User: How can a nanobody grip a surface of strands and loops where greasy side chains lie among polar and charged ones? The target is a phage head-tail adaptor from Enterobacterales.

Target: MRAGALRYRIKLYRPVISRDESGTEIVTVDYVTTVWAKAEALSHRKIRTADQQPVIEVQQFTVRPRADITINWLVEHQGRFFTVRTVDRNRPDRAIITTEADVQHDRV

Starting nanobody: QLQLVESGGGLVQAGGSLRLSCTASGSALAMGWFRQGPGKEREFVAVIMVRTGSTYYVDSVKGRFTISRDNAKNTLYLQMNSLKSEDTAVYYCAALTPETLKFSYWGKGTRVTVSS

Computed backbone of the complex, before any changes:
Amino acid sequence: MRAGALRYRIKLYRPVISRDESGTEIVTVDYVTTVWAKAEALSHRKIRTADQQPVIEVQQFTVRPRADITINWLVEHQGRFFTVRTVDRNRPDRAIITTEADVQHDRV
Amino acid sequence: QLQLVESGGGLVQAGGSLRLSCTASGSALAMGWFRQGPGKEREFVAVIMVRTGSTYYVDSVKGRFTISRDNAKNTLYLQMNSLKSEDTAVYYCAALTPETLKFSYWGKGTRVTVSS
């Protein structure tokens, strides 16, 4: 994959069980790293649920190969958070991360 | 400013069941239940990731408690079965938001007492 196709910086976060200052287990969302990514909105799929929920924005990020990203990780892109739904590693030169926006964007 | 309001606490006999509810005024990345027993530090009970529905539980409640969420009502639930005296605590609803990436919003709590 050509490096020039990766035009955006995205931050990667993961949910973990950790211990606070008192030794109590707690779920936290920990920053992992910032990477270059190609970002594509998948506008052809405005997902409607049976309960008439708002359209869910699907964003696809392509990054250099990484083994660590899994479902439930978060991507921060341009100040917005996206939850990882799938990670496609079929091609050895990239990882393709399909995400859903955590806060729905208002439509004009 | 996210507001969280718990309900459903009360007195229940050991082996019994109780369902807690928490209504949220806004959205979060994760929501959870925490509890504080007499003379103890507050502890994690269960968390749900809002978008995926993935859940995490402290070991002592696995198989007995179920966290769930109703998206339409923006309401978090904790179904507590097979209650034990050790489960006696004030239960707090909490939310993890993008502003801090920590559980920074908390309800006032609802008391659960499990009698023998």

Reply: It has to cover nonpolar surface while offering partners to any polar groups it takes away from water. The structures and binding effects here all come from computation rather than measurement. Residues are numbered sequentially along each chain, not by an antibody scheme, and each mutant is compared with the incumbent, the best design so far.

User: For binding, is R51G an upgrade or a downgrade?

Reply: A large predicted downgrade. Binder Arg51 forms a salt bridge with target Glu100, hydrogen-bonds to the backbone of Ala101, and rests against Ile56, Thr83 and Asp102. Glycine has no side chain to do any of this, and the mutant has no reliable placement on the target.

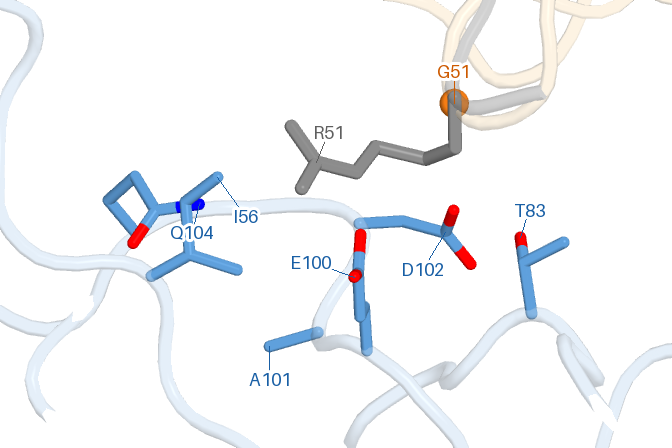
R51G laid onto the earlier pose near target Thr83, Glu100 and Ala101, with the old side chain gray, the new residue orange and target residues blue. Here and below, any dashes link polar atoms that lie close in one sampled model; only those that persist from model to model count as bonds in the text.

User: Does R51K lose or gain affinity?

Reply: It is predicted to lose a great deal. Lysine keeps the positive charge, yet no convincing complex emerges. Charge alone seems insufficient, perhaps because arginine's flat guanidinium group reaches farther and offers more hydrogen bonds.

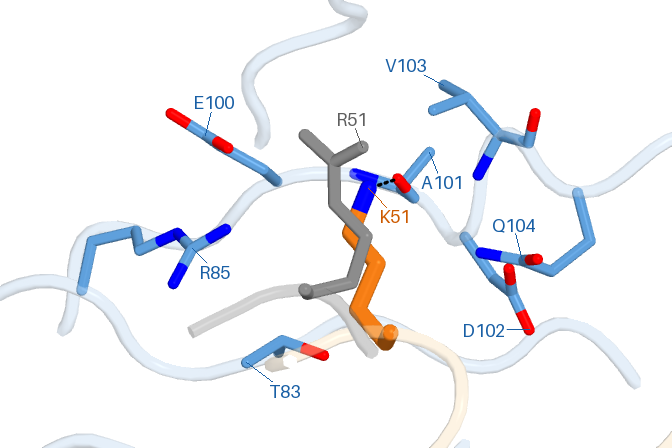
R51K beside target Thr83, Arg85, Glu100 and Asp102.

User: Does L29Y leave binding intact?

Reply: Yes, and it improves predicted binding, making this mutant the incumbent. Binder Leu29 touches target Asp102, whereas tyrosine lies against target Val29 and Leu74 and hydrogen-bonds to the backbone of Asn72. A ring with a polar tip plausibly suits that mixed patch. The pose also shifts: among other changes, binder Tyr56 moves from target Val27 to Ile17, and binder Leu101 leaves target Phe81.

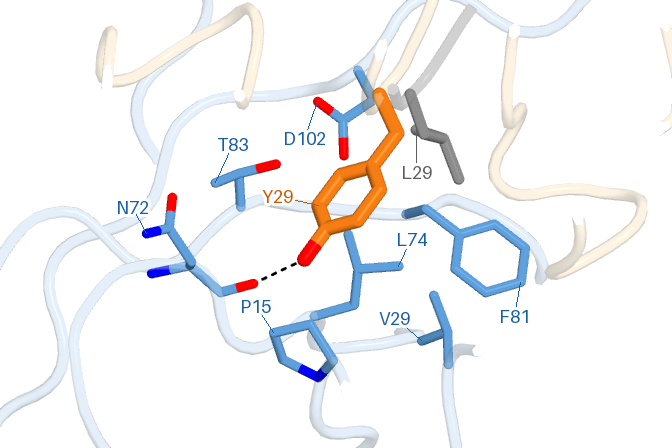
L29Y among target Val29, Asn72, Leu74 and Asp102.

User: With binder Tyr29 in place, does R51G weaken or strengthen binding?

Reply: It sharply weakens modelled binding. In this pose the arginine still engages target Thr83, Glu100 and the Ala101 backbone, and without it the binder's position becomes uncertain.

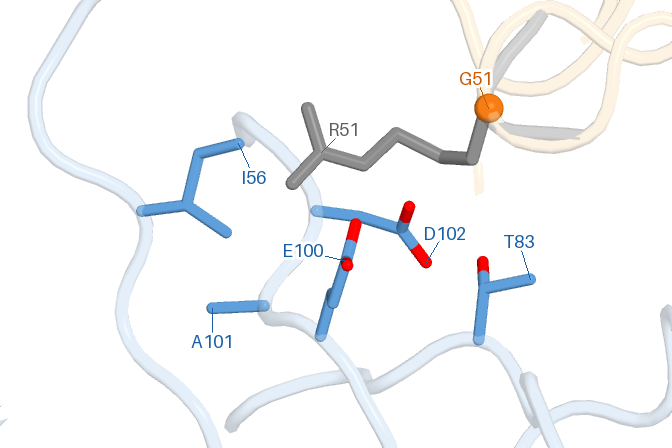
R51G superimposed on the earlier pose, with target Thr83, Glu100 and Ala101.

User: Is S27V an upgrade or a downgrade?

Reply: A predicted downgrade. Binder Ser27 only grazes target His105, while valine settles against target Gln104. That exchange does not explain the loss.

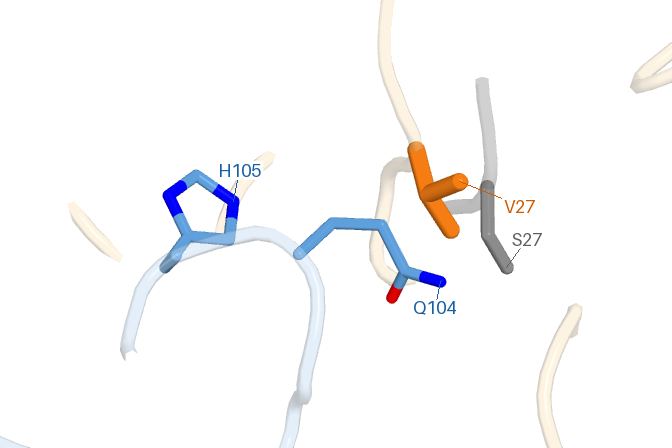
S27V next to target Gln104 and His105.

User: Does M49T lose or gain affinity relative to the incumbent?

Reply: Its computed affinity falls steeply. Binder Met49 leans on target Asn72, and with threonine no dependable binding mode appears. The short, branched side chain probably cannot fill the space that methionine occupies.

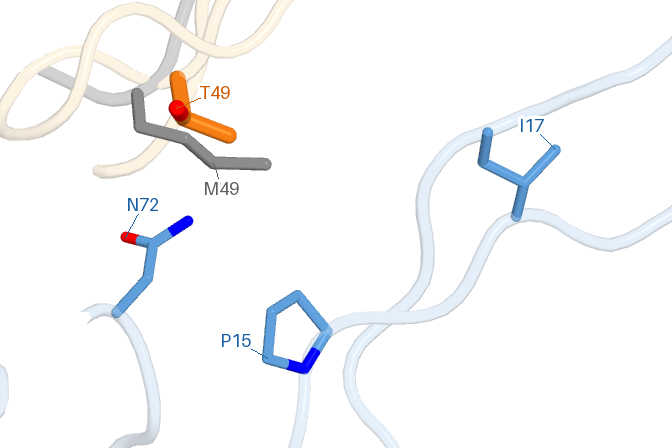
M49T with target Pro15, Ile17 and Asn72.

User: Does binding survive Y29M intact?

Reply: No, predicted binding is badly impaired, and the mutant cannot be placed with confidence. Methionine is nonpolar enough for target Val29 and Leu74, but lacks both the rigid ring and a hydroxyl for the Asn72 backbone. Either absence could matter.

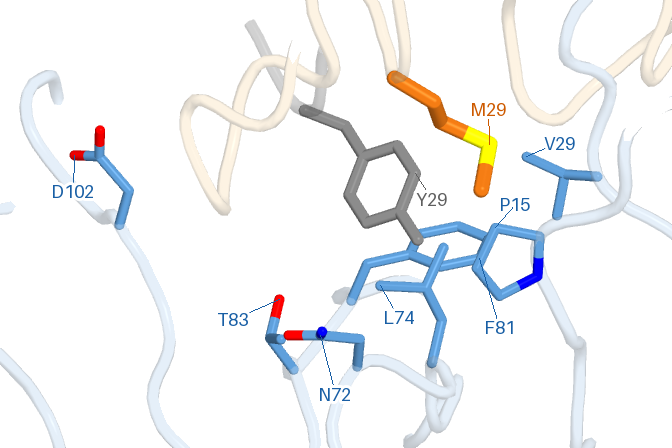
Y29M facing target Val29, Asn72 and Leu74.

User: Does G26T weaken or strengthen binding?

Reply: It strengthens predicted binding and joins L29Y in the incumbent. Neither glycine nor threonine holds a steady target contact in this comparison, but binder Ser27 now meets target Val103, and binder Pro98 meets target Leu74. The effect may be indirect, with threonine restraining a loop that glycine leaves flexible.

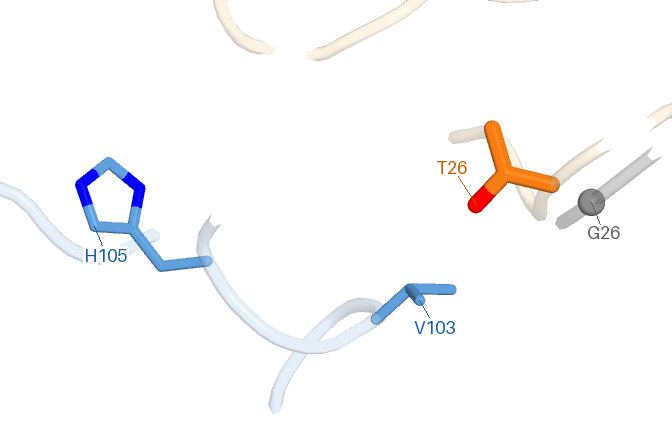
G26T near target Val103 and His105.

User: On this background, is R51G an upgrade or a downgrade?

Reply: A severe downgrade in the predictions. The salt bridge to target Glu100 and the contact with Thr83 go with the arginine, and no trustworthy pose remains. The mutations carried forward do not compensate.

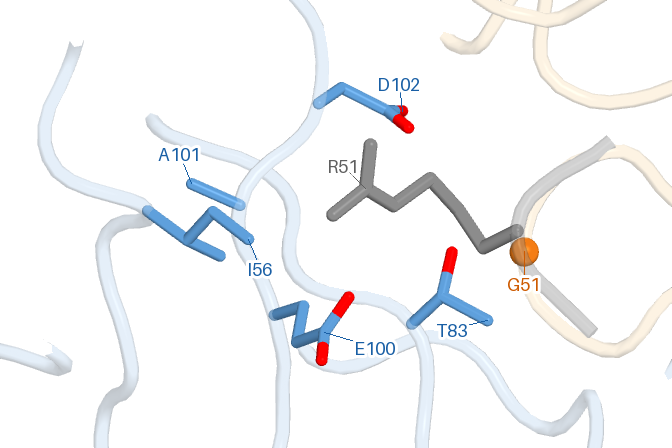
R51G overlaid on the earlier pose beside target Thr83 and Glu100.

User: Does F103R lose or gain affinity?

Reply: It is expected to lose affinity. Binder Phe103 covers target Val27, whereas arginine finds no lasting partner. Contacts appear elsewhere, including a salt bridge from binder Lys102 to target Asp30, but those that came with G26T disappear. The additions apparently fail to repay these losses.

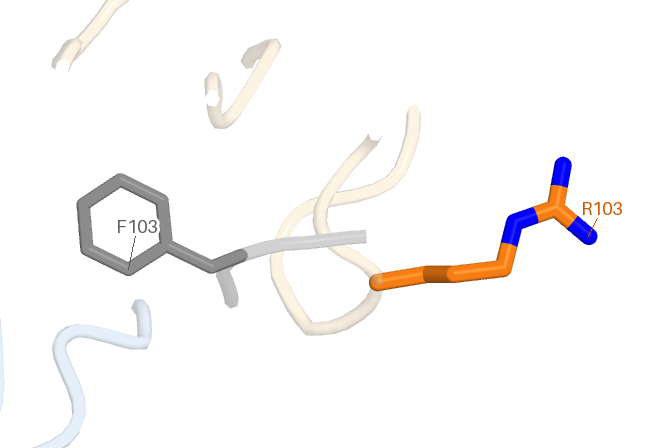
F103R with the old binder laid onto the new pose and no target residue near enough to draw.

User: Does L101V leave binding intact?

Reply: No, modelled binding suffers greatly. Binder Leu101 nestles against target Tyr13 and Val29, and its backbone hydrogen-bonds to that of Val29. Valine keeps the hydrogen bond but loses both side-chain contacts, suggesting that it is simply too short.

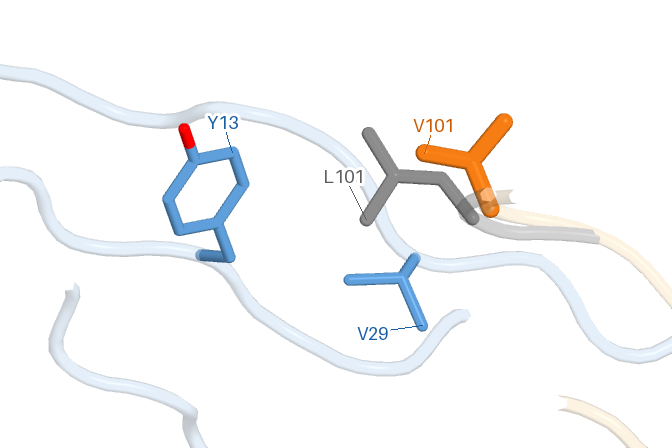
L101V beside target Tyr13 and Val29.

User: Does T52G weaken or strengthen binding?

Reply: It greatly weakens predicted binding. Binder Thr52 fits against target Ile71 and Asn72 and hydrogen-bonds to the latter, a natural job for a side chain with both a methyl and a hydroxyl. Glycine keeps none of this. Binder Leu101 also loses its backbone bond to target Val29, and binder Ser27 parts from target Val103.

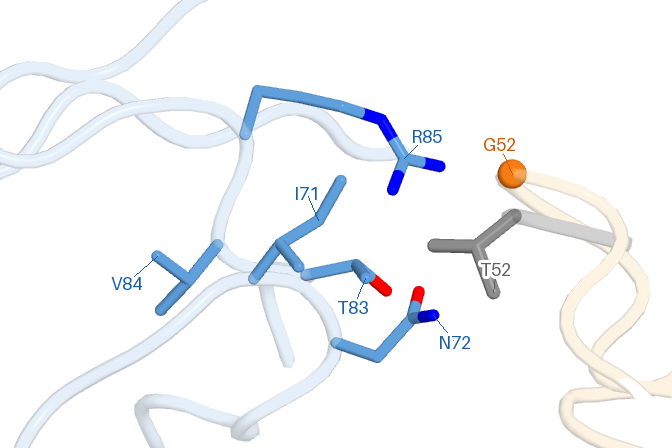
T52G with target Ile71, Asn72 and Thr83.

User: Is L101S an upgrade or a downgrade?

Reply: A major computed downgrade, with no well-defined complex. Serine is small and polar, a poor replacement for leucine against target Tyr13 and Val29. Together with the valine mutant, this points to a need for nonpolar reach.

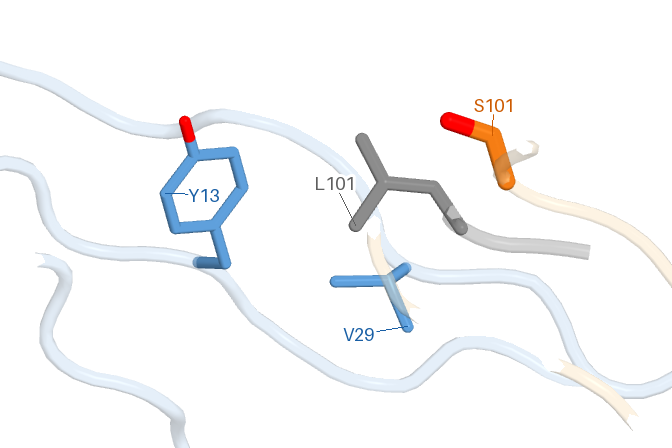
L101S near target Tyr13 and Val29.

User: Does R51A lose or gain affinity?

Reply: Predicted affinity drops heavily. Alanine still touches target Thr83 but cannot pair with Glu100. The pose shifts, bringing binder Tyr29 onto target Thr83 and taking binder Ser27 off target Val103. Modest packing at this position seems no substitute for arginine's polar interactions.

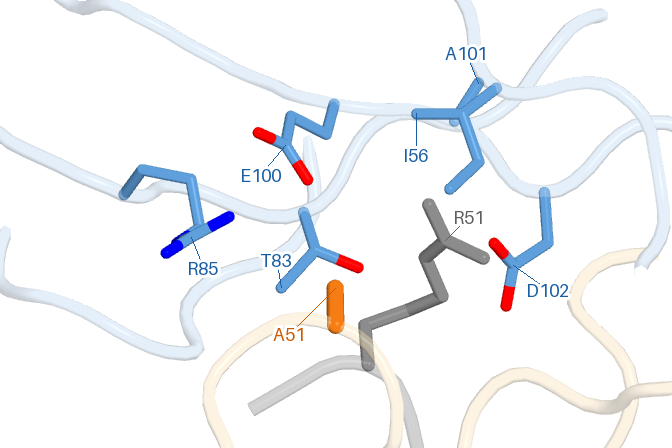
R51A among target Thr83, Arg85 and Glu100.

User: Does M49F leave binding intact?

Reply: Yes, and predicted binding improves, so the incumbent takes on this mutation too. Phenylalanine touches target Pro15 and Asn72, just as methionine does on this background, but its broad, rigid ring may fill the space better. Binder Tyr56 gains a hydrogen bond to target Glu25, which binder Val58 now also touches, while binder Pro98 leaves target Leu74.

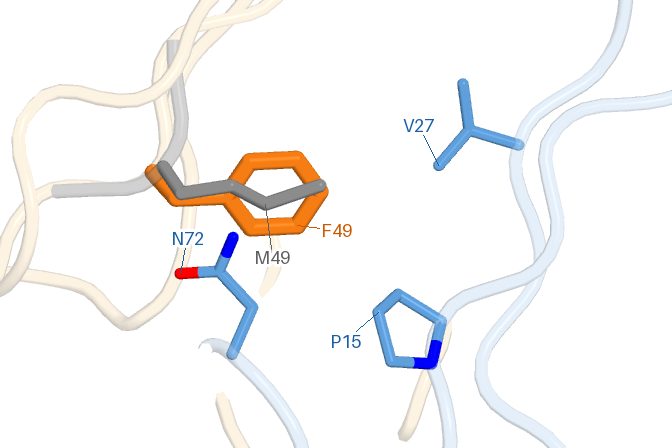
M49F with target Pro15, Val27 and Asn72.

User: Does T52D weaken or strengthen binding?

Reply: It weakens computed binding. Aspartate preserves a hydrogen bond to target Asn72 but gives up threonine's close fit against Ile71 and Asn72, and binder Phe49 also loses touch with that asparagine. A new salt bridge from binder Arg51 to target Asp102 does not rescue it. Since glycine fares worse still, packing and hydrogen bonding probably both count here.

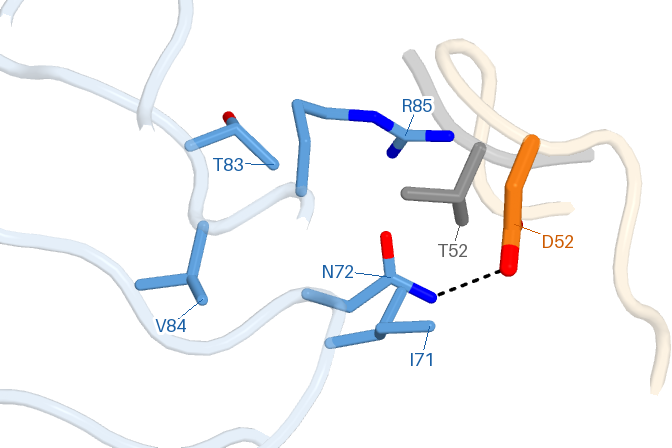
T52D beside target Ile71, Asn72 and Arg85.

User: Which design ranks highest overall?

Reply: The one carrying G26T, L29Y and M49F: QLQLVESGGGLVQAGGSLRLSCTASTSAYAMGWFRQGPGKEREFVAVIFVRTGSTYYVDSVKGRFTISRDNAKNTLYLQMNSLKSEDTAVYYCAALTPETLKFSYWGKGTRVTVSS

Its predicted binding is far better than that of the starting nanobody, and its interface is modelled with confidence. In this complex, binder Thr26 and the backbone of Ser27 hydrogen-bond to target His105, although the threonine contact is not steady in the earlier G26T comparison.

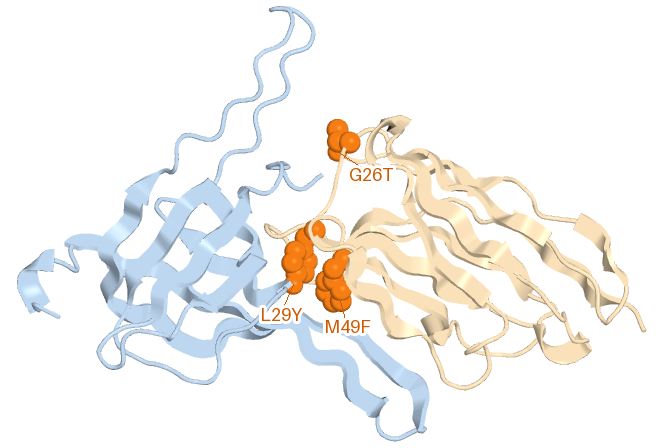
The whole final complex, with the target pale blue, the binder pale orange and side chains that differ from the start as orange spheres.

User: What does this target want from a binder?

Reply: The predictions favor well-placed polar contacts set among nonpolar side chains large enough to reach the surface. At binder position 51 they favor arginine, paired with target Glu100, and even lysine is a poor substitute. Around target Asn72 they favor a cluster of binder residues: Tyr29 bonds to its backbone while covering target Val29 and Leu74, Phe49 spans it and target Pro15, and Thr52 combines a hydrogen bond with contact to target Ile71.

Along the target's strands, they favor binder Leu101 against target Tyr13 and Val29, and binder Phe103 against target Val27. Threonine is preferred to glycine at binder position 26, possibly for loop stability, and serine to valine at 27, for reasons that remain unclear.

They disfavor shortening the binder's side chains at 49, 51, 52 or 101, exchanging the ring at 29 for methionine, and placing aspartate at 52 or arginine at 103. Both of those charged mutants gain a salt bridge elsewhere yet lose predicted affinity, which suggests that this surface rewards keeping close packing over trading it for another ion pair.